# Nanobody substitutions against nickel-responsive regulator 1

The target is nickel-responsive regulator 1 from unclassified Candidatus Nanohaloarchaea, possibly a single domain of it.

Target sequence: MSVVSVSLNDKLLEDIDDFMDEQGFSGRSEVMRTAVRALLRDRKEISGLEGTVDAVIIVTHEDEDSGEIDDIQHDYQETIRTQLHNHMDEHKCLEVFMLHGEAEKVKELYNKFQASSKVEQAKIIVP

Starting nanobody, numbered sequentially along the chain: DVQLVESGGGLVQPGGSLRLSCAASESIFSDDTMAWYRQGPGEQRELVAVITDEGYTAYADSVKGRFTISRDNAKNMVYLLMSNLRPEDTAVYYCNRLGDEPWGQGTQVTVSS

The predicted pose of the binder on its target:
Amino acid sequence: MSVVSVSLNDKLLEDIDDFMDEQGFSGRSEVMRTAVRALLRDRKEISGLEGTVDAVIIVTHEDEDSGEIDDIQHDYQETIRTQLHNHMDEHKCLEVFMLHGEAEKVKELYNKFQASSKVEQAKIIVP
Amino acid sequence: DVQLVESGGGLVQPGGSLRLSCAASESIFSDDTMAWYRQGPGEQRELVAVITDEGYTAYADSVKGRFTISRDNAKNMVYLLMSNLRPEDTAVYYCNRLGDEPWGQGTQVTVSS
């Protein structure tokens, strides 16, 4: 068993504690392990995509971080068929990307959103 | 099986309002992002509005400011309030989970002078 330390902002740590209580997790380590397994499973599920595909990516981010979202998506304009954007409140934005194109481009875009520290959440839906 | 029924469409004059409803037979939608799509005569189906399980919404530019999507998870309902309707909004409107093919028959909205 390996022990590691990570830095989390106070709000995220508070959210982890609230989630732990709501869902009945025995501790922060269990929440963290479950979250990491879910992330790895999501990436494994898309690894088999080939050819031309349709997909939807949903991204949430802070309003002030819109520049990073724009930078990431800039290289994928030919794959993005439709994008919906809205300010949810003073601090959050929702982006919805309807994609059509090469599976490799779809996977690249999703992985870039998932890896960005400015993206609060990224989800992918493959019909 | 989940039953999904769109309703509330009709014939309306430009500038008018309609409220569409999407009823589901189960609570399957409570954790899903829900969407309204539309398909005009001879056109491809387009995404119009979405609402996440947390209540966040987004809209196509062509309808932003005029349409409002909402949900009532206790009743398994999703709504689309359409205001200031234009002839270009004429279409069959469908609801489903975002990303899925529409399951229902849709509801016809016709905007004509």

All structures and effects on binding here are computed predictions, presumably reasonable guesses, and none has been measured.

## CDR2 and CDR3 on the target's strands

With the starting nanobody as the template, does Y56H in CDR2 strengthen binding?

Prediction: No, binding stays about the same. The binder's Tyr56 packs against target Met88 and hydrogen-bonds to target Lys92. Histidine keeps the packing but not the bond, which suggests that the bond is dispensable. The template is unchanged.

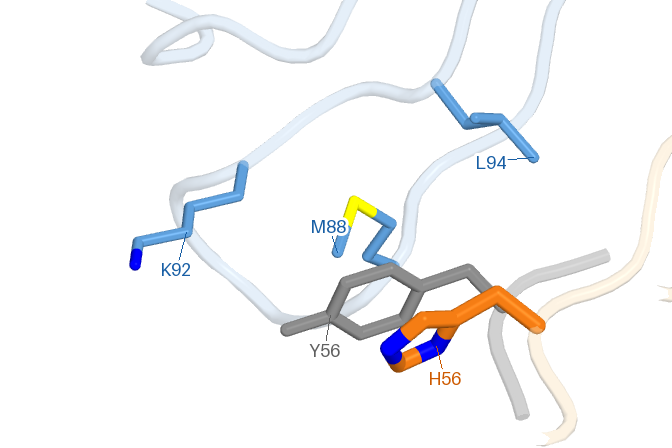
Y56H near target Met88, Lys92 and Leu94, with the old side chain gray, the new one orange and the target's residues blue. In every panel, a dashed line is a polar contact in that particular model; a bond that most other predictions lack is treated as absent in the text.

Would you expect L98E in CDR3 to destabilise the complex?

Prediction: Yes, the complex is likely much less stable. The binder's Leu98 rests on a hydrophobic patch formed by target Val56, Ile58 and Ile125, and with glutamate the candidate has no reliable docked position. A carboxylate probably gives up its water here without finding a polar partner.

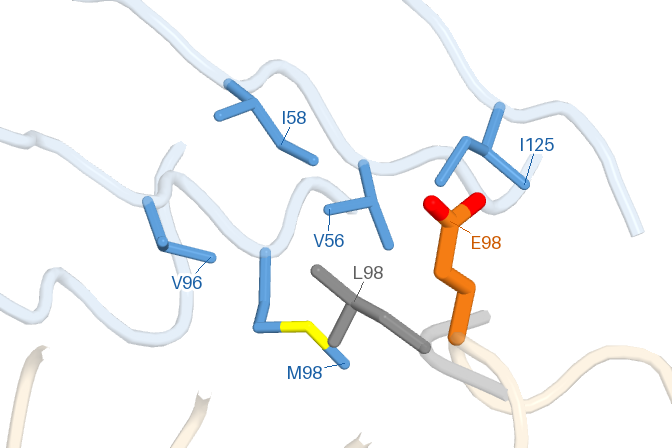
L98E laid onto the template's pose, with target Val56, Ile58 and Ile125.

If a candidate carried V50L and Y59D, both in CDR2, would it lose grip on the target?

Prediction: Yes, its grip would loosen. The binder's Val50 only grazes target Leu84, Leu94 and Val96, and its Tyr59 grazes target Leu84 and Asn86. After the substitutions, the binder's placement is uncertain. Added bulk at 50 or a charge replacing the ring at 59 could be responsible.

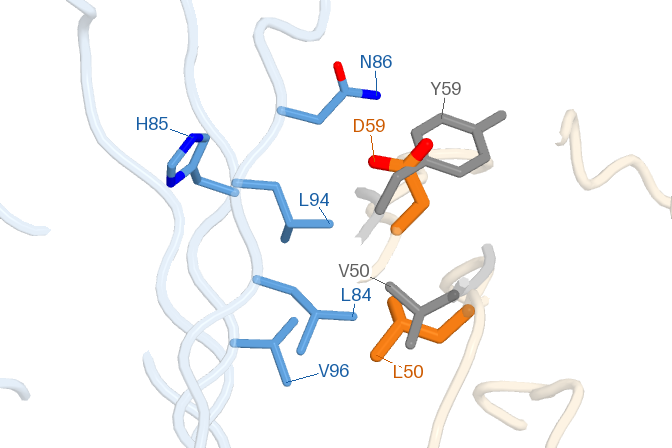
V50L and Y59D with target Leu84, Asn86, Leu94 and Val96.

Does A58L in CDR2 strengthen binding?

Prediction: No, binding gets much weaker. The binder's Ala58 sets its methyl group against Leu84, on a target strand, while the leucine candidate finds no dependable fit. Leucine suits a hydrophobic neighbour chemically, so the likely problem is lack of room.

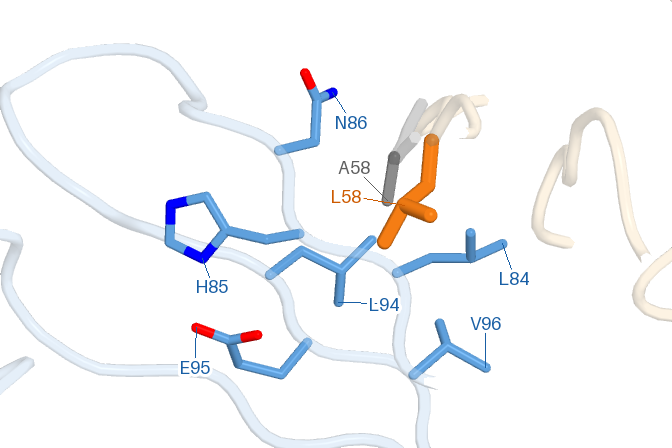
A58L among target Leu84, His85, Asn86 and Leu94.

## Around the target's C-terminal end

Would you expect D53P in CDR2, together with G99A in CDR3, to destabilise the complex?

Prediction: No, stability likely stays about the same. The binder's Asp53 brushes target Lys123, whereas proline has no persistent partner. Binder Gly99 skims target Val56, Ile125 and Pro127, and alanine packs on Val56 and Ile125. These changes may offset each other or both matter little. Neither is kept.

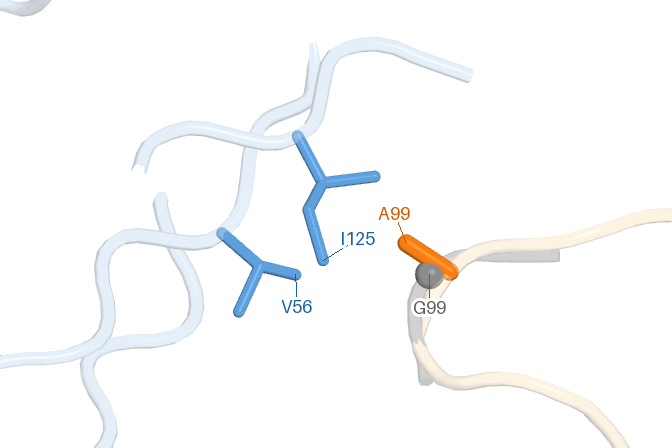
G99A beside target Val56 and Ile125.

If those positions instead took D53E and G99L, would the candidate lose grip?

Prediction: No, its grip would tighten. Glutamate, one carbon longer than aspartate, turns the slight contact with target Lys123 into a salt bridge. Where glycine had no side chain to offer, binder Leu99 packs against target Ala55, Val56, Ile125 and Pro127. Binder Val50 also gains packing on target Val96, while binder Leu98 loses target Ile58.

Charge pairing and hydrophobic burial are both plausible gains, and their shares cannot be separated. This candidate becomes the template.

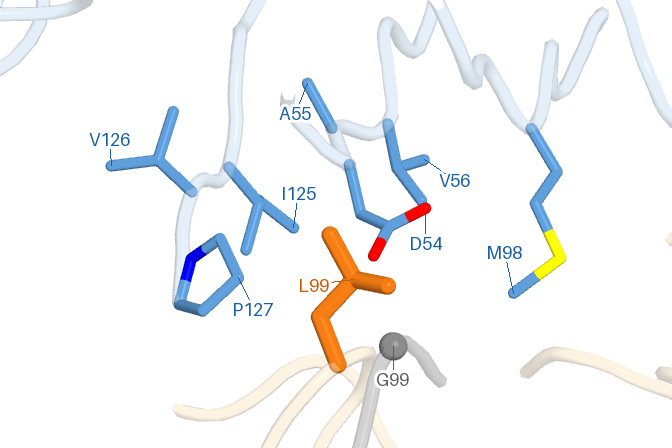
G99L with target Ala55, Val56, Ile125 and Pro127.

Do L98F and L99W, side by side in CDR3, strengthen the new template's binding?

Prediction: No, binding gets far weaker. Both binder leucines lie on target Val56 and Ile125, with Leu99 also reaching Ala55 and Pro127. The aromatic pair leaves no trustworthy pose. The rigid rings may fit this surface poorly, though either alone could be the cause.

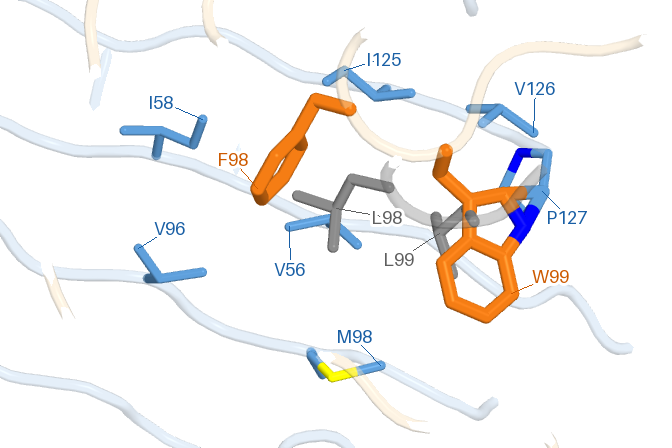
L98F and L99W near target Val56, Ile58, Ile125 and Pro127.

## CDR2 along the target's Leu84 to Leu94 stretch

Would you expect Y56I to destabilise the complex?

Prediction: Yes, the complex is likely destabilised. In this template the binder's Tyr56 packs on target Met88 and Leu94, and isoleucine touches the same residues. Binder Val50 meanwhile trades target Val96 for Leu84. These contacts do not explain the loss, though a flat ring may suit the site better than a branched chain.

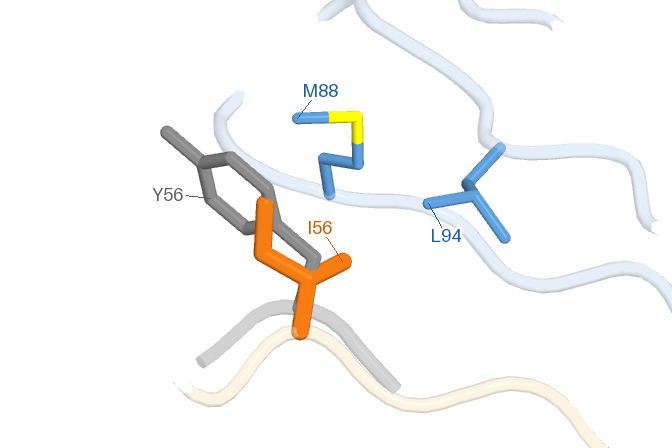
Y56I against target Met88 and Leu94.

If the A58D candidate were made, would it lose grip?

Prediction: Yes, its grip would loosen sharply. The binder's Ala58 contact with target Leu84 gives way to an uncertain pose. Aspartate is both larger than alanine and charged, so it probably adds the cost of burying a carboxylate to the crowding suspected for leucine.

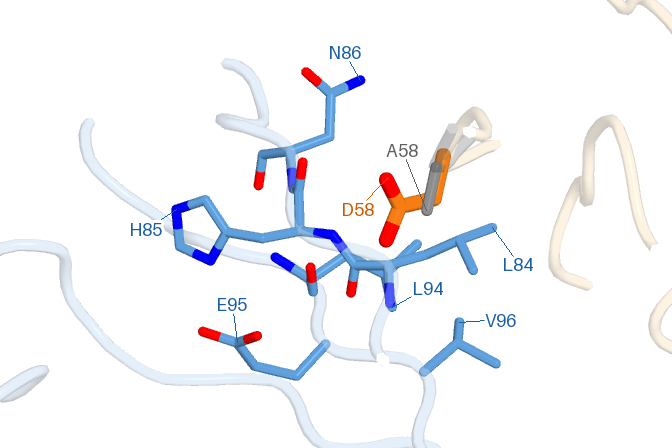
A58D near target Leu84, His85, Asn86 and Leu94.

Does combining E53Q with A58Y strengthen binding?

Prediction: No, binding gets much weaker, and no convincing arrangement emerges. Glutamine removes the charge that binder Glu53 uses to pair with target Lys123, and tyrosine puts a large ring where Ala58 meets target Leu84. Earlier results make position 58 a suspect, but the lost charge may also count.

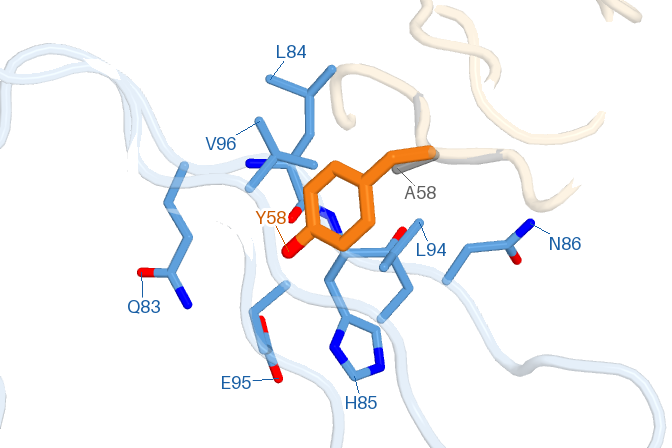
A58Y laid onto the template's pose, with target Leu84, Asn86 and Leu94.

Would you expect Y59W to destabilise the complex?

Prediction: No, stability likely stays much the same. The binder's Tyr59 lightly touches target Leu84, His85 and Asn86. Trp59 packs on Asn86 and forms a backbone-to-backbone hydrogen bond with His85. Binder Val50 gains target Leu84, but the binder's framework Lys64 loses its hydrogen bond to the His85 backbone. The exchange may simply balance out, and the template keeps tyrosine.

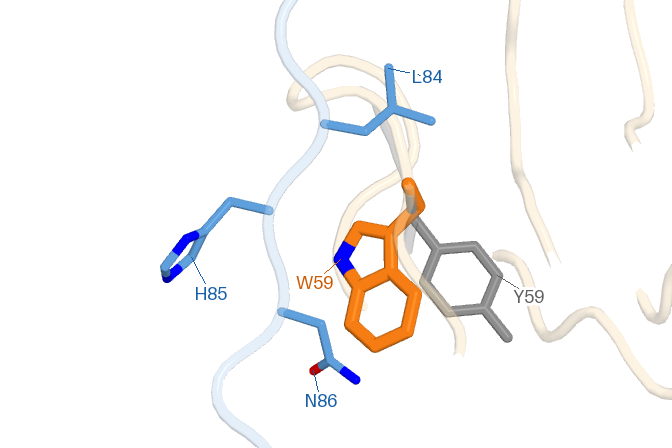
Y59W alongside target Leu84, His85 and Asn86.

## The hydrophobic contacts of CDR2 and CDR3

If A58K and L98I were made together, would the candidate lose grip?

Prediction: Yes, its grip would loosen greatly, leaving the pose unresolved. Lysine brings a long, charged chain to the spot where binder Ala58 meets target Leu84. Isoleucine keeps the hydrophobicity of binder Leu98, which lies on target Val56 and Ile125, but branches closer to the backbone. Crowding at 58 could suffice, so isoleucine cannot be judged separately.

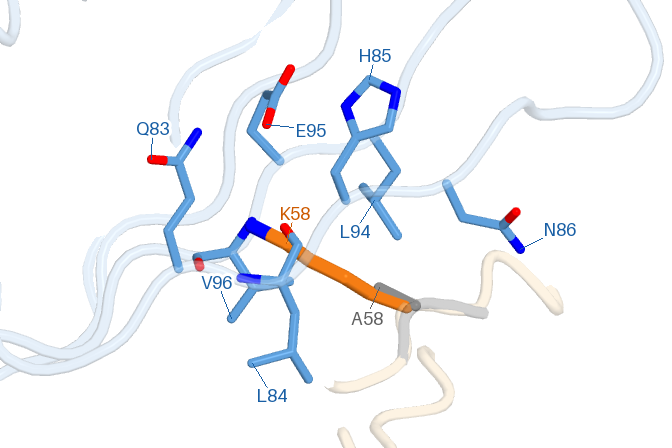
A58K laid onto the template's pose, with target Leu84, His85 and Leu94.

Does L99F strengthen binding?

Prediction: No, binding gets far weaker. Phenylalanine keeps binder Leu99's contacts with target Ala55, Val56, Ile125 and Pro127, and adds Asp54 and Val126. Next door, binder Leu98 shifts from target Ile125 to Ile58. The contacts alone do not account for so large a loss, although the ring may unsettle its neighbour. Touching more of the target need not mean fitting it better.

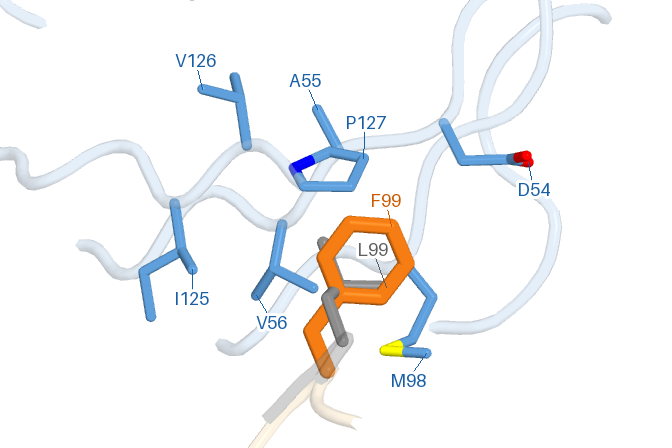
L99F with target Asp54, Ala55, Val56, Ile125, Val126 and Pro127.

Would you expect A58H to destabilise the complex?

Prediction: Yes, the complex is likely strongly destabilised. With an imidazole replacing binder Ala58's methyl against target Leu84, the binder cannot be placed with confidence. Leucine, aspartate and histidine differ in chemistry but all exceed alanine in size, which points to limited space.

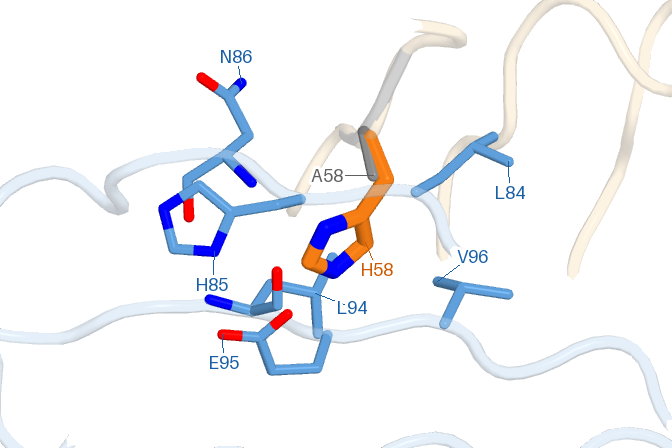
A58H laid onto the template's pose, with target Leu84, Asn86 and Leu94.

If the L98Q candidate were made, would it lose grip?

Prediction: Yes, its grip would be far looser. Binder Leu98 packs on target Val56 and Ile125, whereas glutamine yields no reliable docking. Since this neutral amide fares as poorly as glutamate did, charge is probably not the whole problem: the patch appears to need a nonpolar partner.

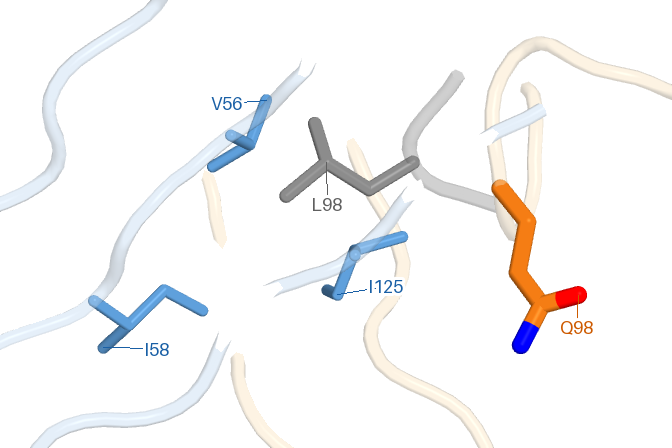
L98Q laid onto the template's pose, with target Val56, Ile58 and Ile125.

Does pairing Y56F with A58L strengthen binding?

Prediction: No, binding gets much weaker, with no settled pose. Phenylalanine removes only the hydroxyl from binder Tyr56, which packs on target Met88 and Leu94. Leucine enlarges binder Ala58 against target Leu84. A58L alone was very damaging in the starting template, so it is the likelier cause.

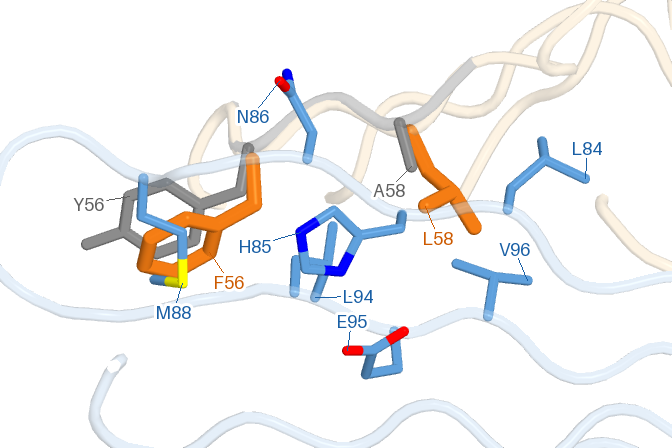
Y56F and A58L laid onto the template's pose, with target Leu84, Met88 and Leu94.

Would you expect Y56F with A58Y to destabilise the complex?

Prediction: Yes, the complex is likely far less stable. Neither binder Tyr56's packing on target Met88 and Leu94 nor binder Ala58's on Leu84 has a dependable counterpart in this candidate. Excess bulk at 58 again fits the result, leaving the effect of Phe56 unknown.

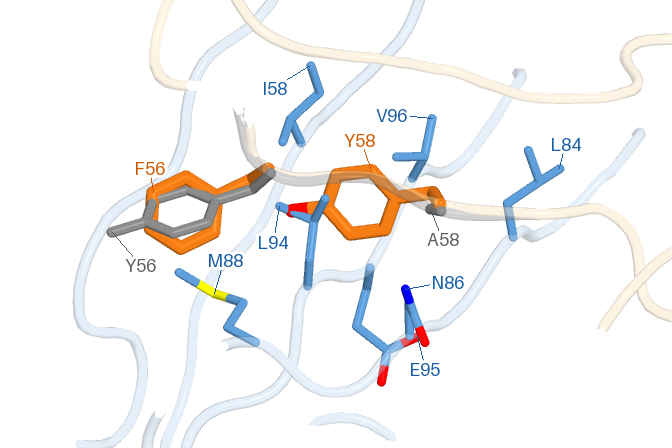
Y56F and A58Y laid onto the template's pose, with target Leu84, Met88 and Leu94.

## CDR2 beside the target's Met88 and Leu94

If Y56H were made in the template that carries Glu53 and Leu99, would it lose grip?

Prediction: No, its grip would tighten. Binder Tyr56 packs on target Met88 and Leu94, while the smaller histidine keeps only Met88. Binder Val50 gains target Leu84, and binder Lys64 loses its hydrogen bond to the target's His85 backbone.

These contacts do not clearly explain the gain. The same substitution was neutral earlier, so its value appears to depend on the rest of the binder. This candidate becomes the template.

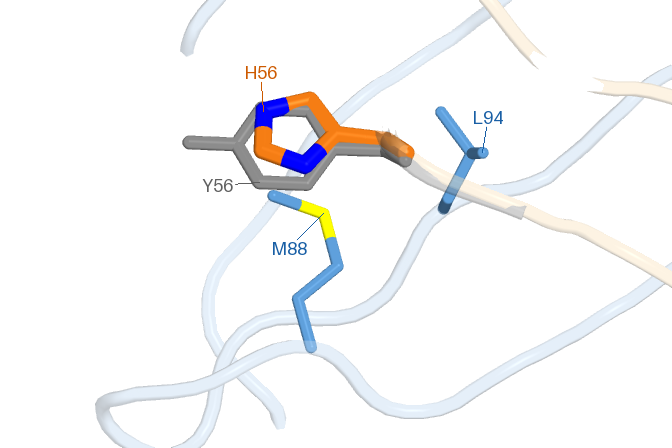
Y56H beside target Met88 and Leu94.

Does T52L in CDR2 strengthen binding?

Prediction: Yes, it strengthens binding. The binder's Thr52 makes only glancing contact with target Leu94 in this template, whereas leucine packs against it. Binder Val50 loses its packing on target Val96. A longer, fully nonpolar side chain probably covers Leu94 better than threonine can, and the substitution is kept.

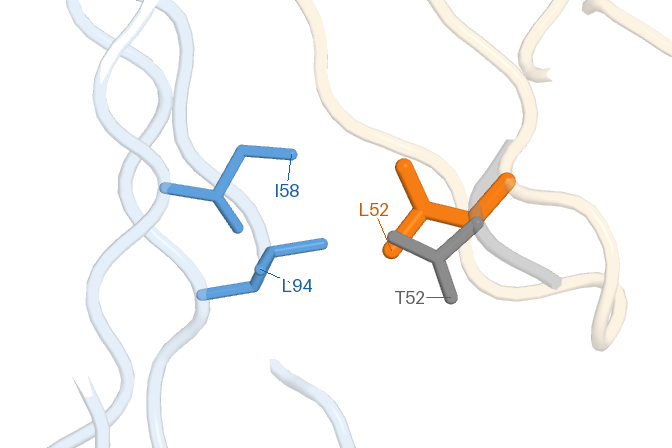
T52L near target Ile58 and Leu94.

## What this target wants from a binder

The best design carries T52L, D53E, Y56H and G99L. It is predicted to bind far better than the starting nanobody, although its modelled interface is only moderately confident.

Final sequence: DVQLVESGGGLVQPGGSLRLSCAASESIFSDDTMAWYRQGPGEQRELVAVILEEGHTAYADSVKGRFTISRDNAKNMVYLLMSNLRPEDTAVYYCNRLLDEPWGQGTQVTVSS

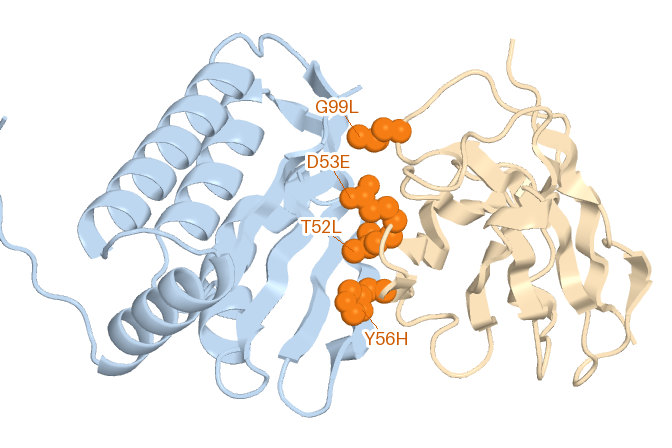
The whole final complex, with the target pale blue, the binder pale orange and the side chains that differ from the start as orange spheres.

The predictions favor a binder that covers the hydrophobic face of the target's strands with closely sized side chains. In CDR3, they favor leucine at 98 against target Val56, and leucine at 99 against target Ala55, Val56, Met98 and Ile125 through Pro127. The binder's framework Tyr37 and Leu47 also pack on target Met98.

In CDR2, the favored residues are Leu52 on target Leu94, His56 on target Met88, and Val50 and a small Ala58 on target Leu84. Binder Thr57 hydrogen-bonds to target Asn86, and Tyr59 bonds backbone to backbone with target His85; tryptophan also seems tolerated at 59. Binder Glu53 is carried along, but its benefit was never isolated and its salt bridge is not among the final contacts.

The predictions argue against enlarging the binder's Ala58, making position 98 polar, putting an aromatic ring at 99, or using isoleucine at 56.